The target is an immunity 22 family protein from Paenibacillus: MEKNGIVSLWIGTVINAEELDRLLTTSYSDEGDYIRSIFAEYFKIIRYDEDLREAEYYENKVDNFYELLEGFSYDYKVISEFKKVTEELPENINVAILPYNFEYNGEVVQATIQSNYLQFVGSIKYK

The starting design is a 63-residue minibinder: VKVIAFRRRGRARVYQDRDARTLDVFDPDGNVVGRFPVRAEDVLDLLAAGWSVEEIARYLERQ

All structures and binding outcomes here are predicted by computation, not measured in a lab.

What happens if the binder's first helix takes L to K at position 44 and D to P at position 45? L44 rests against the target's L52, S73, Y74, Y100 and Y126, while D45 hydrogen-bonds to its Y74 and forms a salt bridge with its K127. The mutant ranks far lower, and no reliable binding mode emerges. Lysine probably suits this largely hydrophobic patch poorly, and proline both removes the charge and tends to disrupt helices.

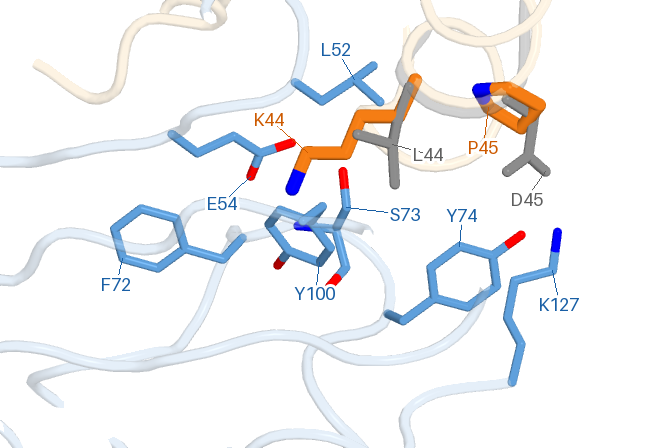
L to K at position 44 and D to P at 45, overlaid on the starting pose near the target's L52, Y74 and K127, with old side chains gray, new ones orange and target residues blue. These views use one predicted model apiece and draw its polar contacts as dashes; some don't hold up in repeat predictions, and the text doesn't count them.

How about R to Q at positions 8 and 21, L to I at 47 and A to V at 48? R8 has no steady partner, R21 pairs with the target's D75, and L47 and A48 lean on its L52. This mutant comes out ahead and becomes the template, the design that further substitutions build on. Q21 hydrogen-bonds to the target's G71 backbone, Q8 grazes D51, and I47 and V48 stay against L52. Valine may cover that leucine better than alanine, though no substitution can be credited alone.

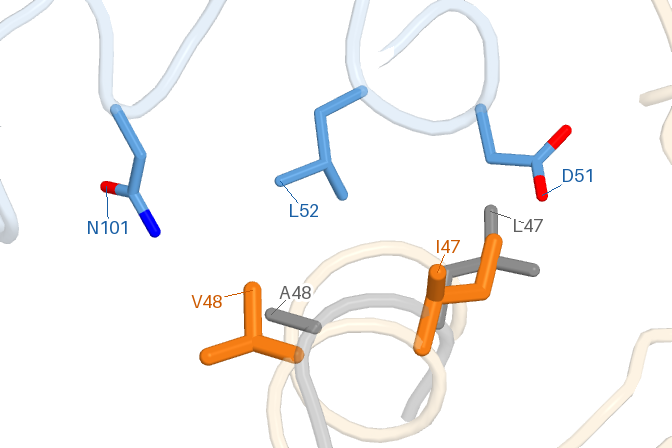
L to I at position 47 and A to V at 48, beside the target's D51, L52 and N101.

What do K to R at position 2 and E to S at 41 do? K2, on the first strand, touches the target's E56 and Y58 and bonds to both the backbone and the acidic side chain of its E70. E41 holds the target's S73 and Y74, but sits near the like-charged D75. The pair ranks lower. S41 keeps that hold without the charge conflict, while R2 shifts toward G71 and F72 and gives up Y58 and E70, which is the likelier cost.

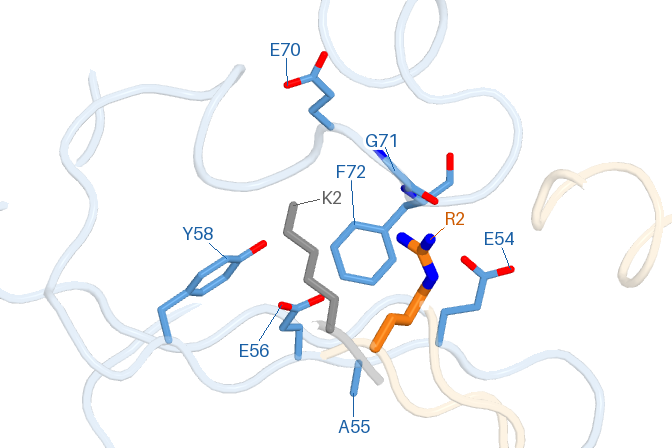
K to R at position 2, with the target's E56, Y58, E70, G71 and F72.

What about V to H at position 3 with L to I at 44? V3 makes a backbone hydrogen bond to the target's E56, and L44 sits among its L52, Y74 and Y100. The prediction puts this mutant far behind, without a dependable pose. Isoleucine is just as greasy as leucine but branches nearer the backbone, so shape may matter here, although histidine could also be responsible.

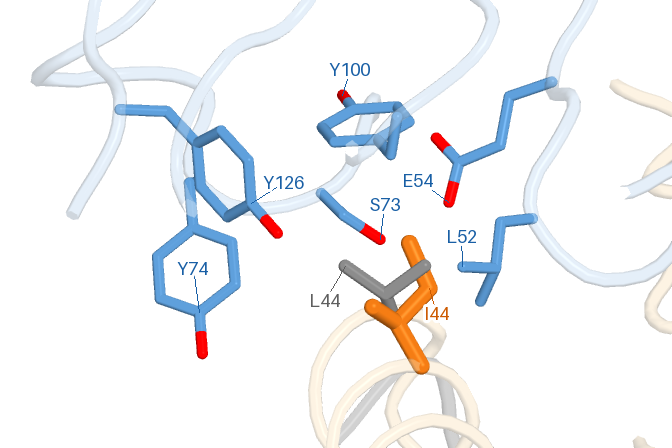
L to I at position 44, among the target's L52, Y74, Y100 and Y126.

How does the template take K to A at position 2, A to R at 40 and I back to L at 47? K2 reaches the target's E70, A40's backbone bonds to its S73, and I47 meets its L52. The result ranks lower. R40 adds packing against the target's G71, F72 and S73, and L47 keeps L52, but A2 only brushes E56. Losing lysine's reach probably hurts, as may the lost hydrogen bonds from the binder's Q21 and E41.

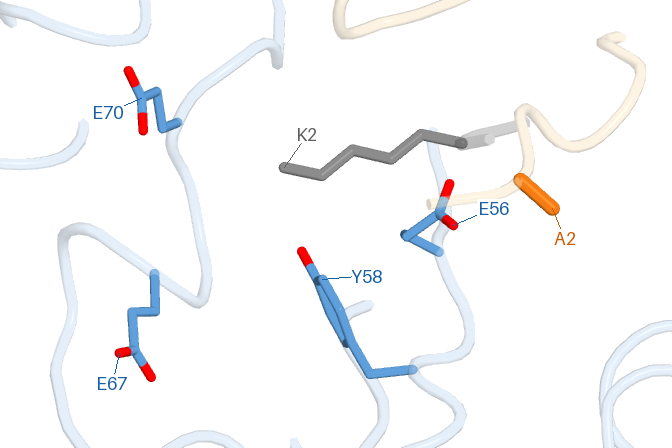
K to A at position 2, near the target's E56, Y58 and E70.

And if E to S at position 41 is paired with T to I at 22? T22 has no lasting target contact, and E41 still lies against the target's S73 and Y74, close to D75. This combination ranks higher and is the new template. I22 stays off the interface, while S41 preserves the contacts and plausibly relieves repulsion from D75. Elsewhere, the binder's R7 gains bonds to the target's D51 and E54, and R9 to its Y28, so the benefit may not be local.

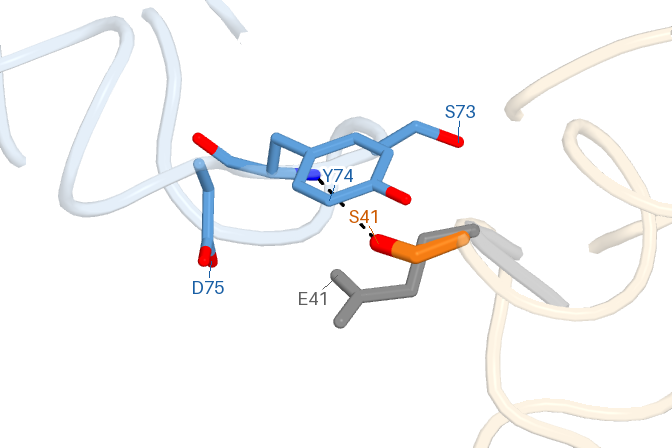
E to S at position 41, beside the target's S73, Y74 and D75.

What comes of I to Y at position 4 and A to K at 5? I4 packs against the target's E54 and F72 and pairs backbone to backbone with its A55, while A5 skims R53 and E54. The mutant comes out behind. Y4 makes only glancing contacts, K5 adds nothing, and the binder's K2 and R7 lose hydrogen bonds. Tyrosine may be too bulky to let the strands pair.

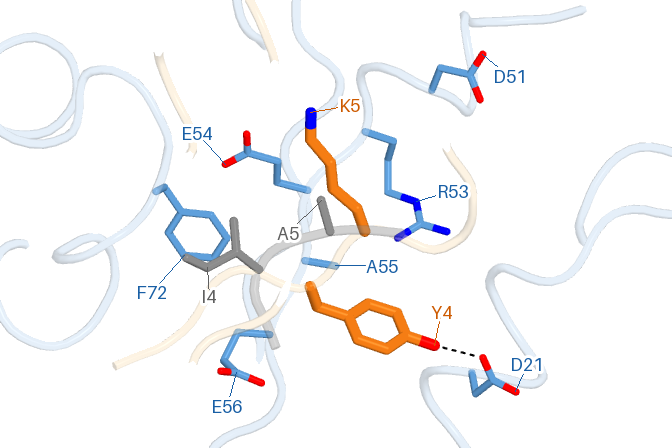
I to Y at position 4 and A to K at 5, with the target's R53, E54, A55 and F72.

What if the substitutions are I to L at position 4, A to V at 5 and L to K at 44? I4 lies along the target's strand, A5 hardly touches it, and L44 occupies the patch around the target's Y74. The ranking is far lower, with no trustworthy pose. The strand changes are chemically mild, so the charge at 44 is the main suspect.

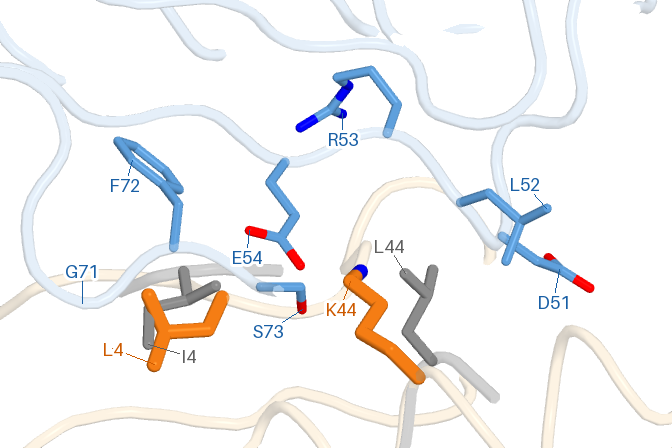
L to K at position 44 and I to L at 4, near the target's L52, E54, F72 and S73.

How do R to N at position 7 and L to N at 44 fare? R7 bonds to the target's D51 backbone and forms a salt bridge with its E54, while L44 contacts its L52, Y74 and Y100. The mutant falls far behind, and its placement is uncertain. Short, neutral and polar, asparagine probably replaces neither the charge nor the hydrophobic packing.

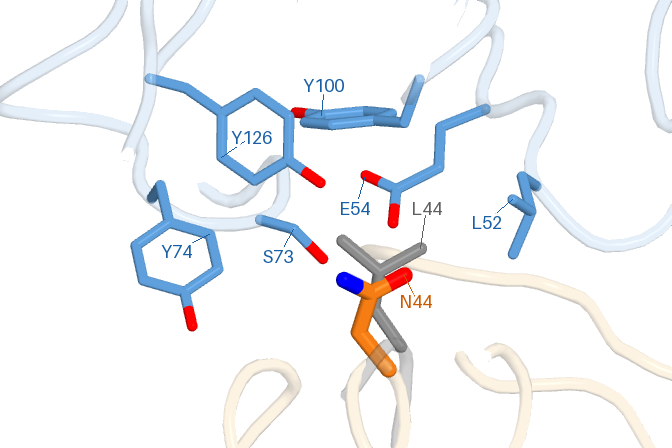
L to N at position 44, overlaid on the template's pose among the target's L52, Y74 and Y100.

What follows from K to L at position 2, Q to F at 21, A to D at 40 and D to F at 45? The old residues hydrogen-bond to the target's Y58 and E70, G71, S73 and Y74, respectively. Together the changes rank far lower and yield no convincing complex. Leucine and phenylalanine side chains cannot make such bonds, which may explain the drop.

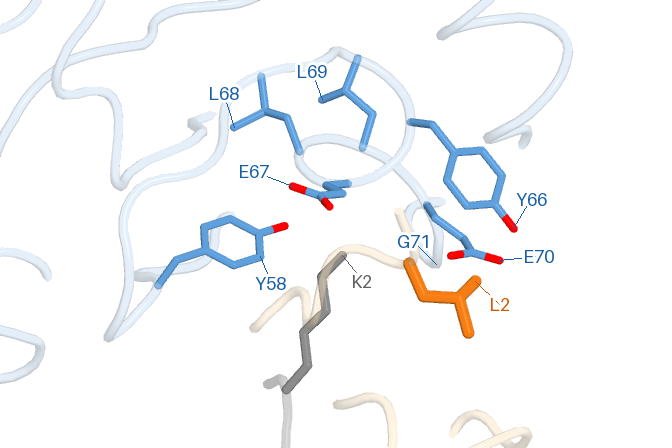
K to L at position 2, overlaid on the template's pose near the target's Y58, E70 and G71.

What about I to R at position 4, F to Q at 6 and S back to E at 41? I4 pairs with the target's A55, F6 grazes its E50, and S41 holds its S73 and Y74. This mutant comes out far behind. R4's backbone bonds to E56 instead, Q6 brushes R53, and E41 lacks the bond to Y74. The binder's K2 and R9 also lose hydrogen bonds, suggesting that the strand has slipped.

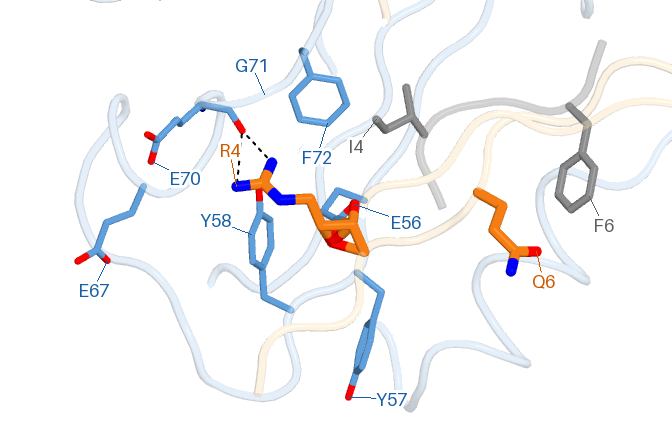
I to R at position 4 and F to Q at 6, with the old binder overlaid on the new pose near the target's E56, Y58 and F72.

Where do K to E at position 2, S to G at 41 and D to N at 45 lead? K2 lies by the target's E56 and E70, S41 by its S73 and Y74, and D45 by its K127. The mutant ranks far lower, with no settled pose. Glutamate would face other acids, glycine can loosen a helix, and asparagine cannot form the salt bridge, so each could contribute.

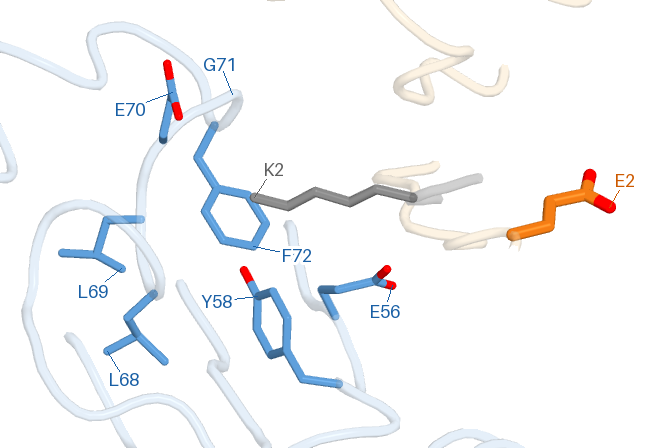
K to E at position 2, overlaid on the template's pose near the target's E56, Y58 and E70.

How does K to R at position 2 do alongside Q to M at 21, A to G at 40 and I to N at 47? K2, Q21 and A40 bond to the target's loop at E70, G71 and S73, and I47 covers its L52. The prediction leaves this mutant far behind and cannot place it reliably. Weaker loop bonding and a polar residue against L52 are both plausible causes.

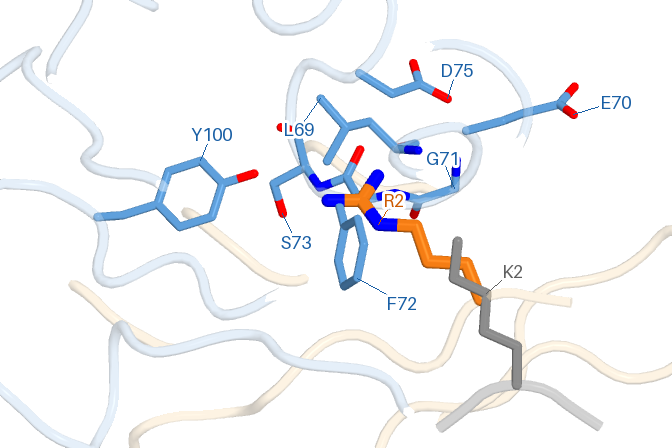
K to R at position 2, overlaid on the template's pose near the target's E70, G71 and F72.

What is the effect of S to Y at position 41, D to E at 45 and V to H at 48? These helix residues meet the target's S73 and Y74, Y74 and K127, and L52, respectively. The set ranks far lower, without a credible pose. All the replacements are larger, so crowding is possible, but there are no contacts to confirm it.

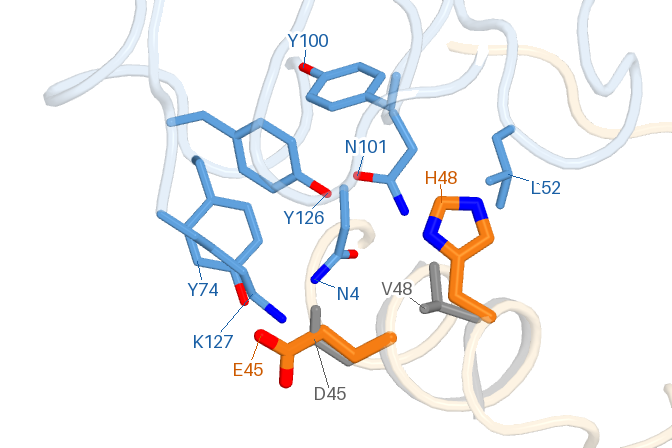
V to H at position 48 and D to E at 45, overlaid on the template's pose near the target's L52, Y74 and K127.

What about V to I at position 3, F to Y at 6 and V to W at 48? V3 bonds through its backbone to the target's E56, F6 skims its E50, and V48 touches only its L52. The mutant comes out ahead and takes over as the template. I3 keeps the backbone bond and Y6 has no steady contact, while W48 spreads across the target's E2, N4, L52 and N101. The broad ring is the likeliest source of the gain, though it is not tested alone.

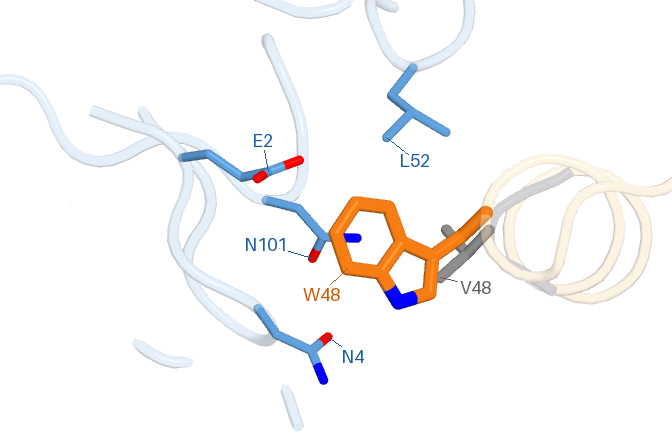
V to W at position 48, with the target's E2, N4, L52 and N101.

What happens with R to Q at position 9 and Q to G at 21? R9 hydrogen-bonds to the target's Y28, and Q21 to its G71 backbone. The pair ranks far lower. Neither new residue keeps a stable contact, suggesting that these outlying bonds matter, though glycine may also weaken the binder's strand.

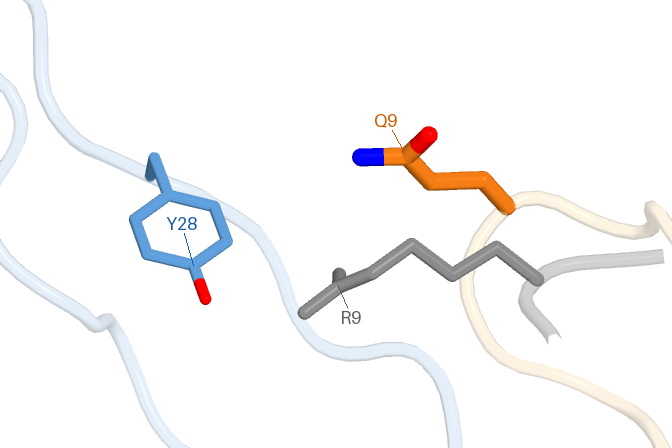
R to Q at position 9, near the target's Y28.

How do V to L at position 1, L to K at 44 and D to S at 45 turn out? V1 brushes the target's E56, L44 fills the patch by its Y74 and Y100, and D45 pairs with its K127. The mutant lands far behind, with no reliable pose. Lysine again puts charge on a hydrophobic surface and serine gives up the salt bridge, which probably outweighs the change at the tip.

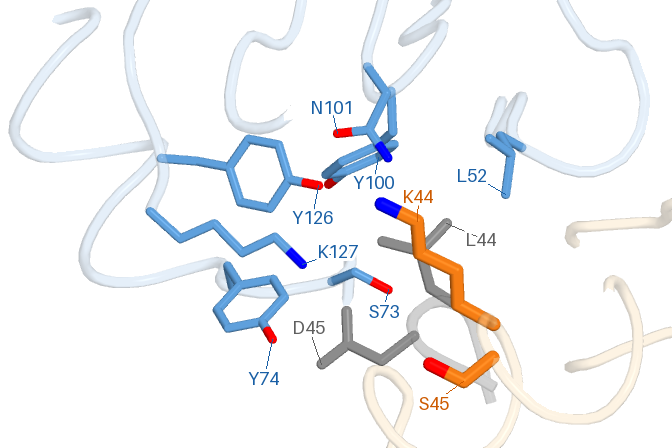
L to K at position 44 and D to S at 45, overlaid on the template's pose near the target's Y74, Y100 and K127.

The best design is the template carrying I3, Y6, Q8, Q21, I22, S41, I47 and W48, which ranks far higher than the start and has a confidently predicted interface: VKIIAYRQRGRARVYQDRDAQILDVFDPDGNVVGRFPVRASDVLDLIWAGWSVEEIARYLERQ

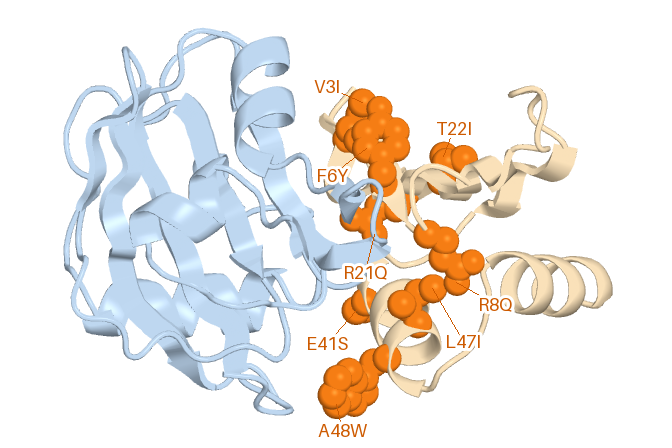
The final complex, with the target pale blue, the binder pale orange and side chains that differ from the start as orange spheres.

The predictions favor a binder that grips this target with a helix and a strand. On the helix, they favor leucine at 44 against the target's L52, Y74 and Y100, aspartate at 45 for its Y74 and K127, and hydrophobic residues at 47 and 48 over its L52, with room for tryptophan at 48. Small residues at 40 and 41 suit the backbone bonds to the target's S73.

On the strand, they favor isoleucine at 4 for pairing with the target's A55 and packing on its F72, lysine at 2 for its Y58 and E70, and arginine at 7 for its D51 and E54. The binder's R9 and Q21 add hydrogen bonds at the edges.

Substitutions always came in groups, so individual effects remain inferences. Still, every mutant that replaces K2, I4, L44 or D45 ranks lower, even with a close chemical relative. The predictions argue for leaving those alone, and for avoiding acid near the target's D75 and glycine or proline in the contact helix.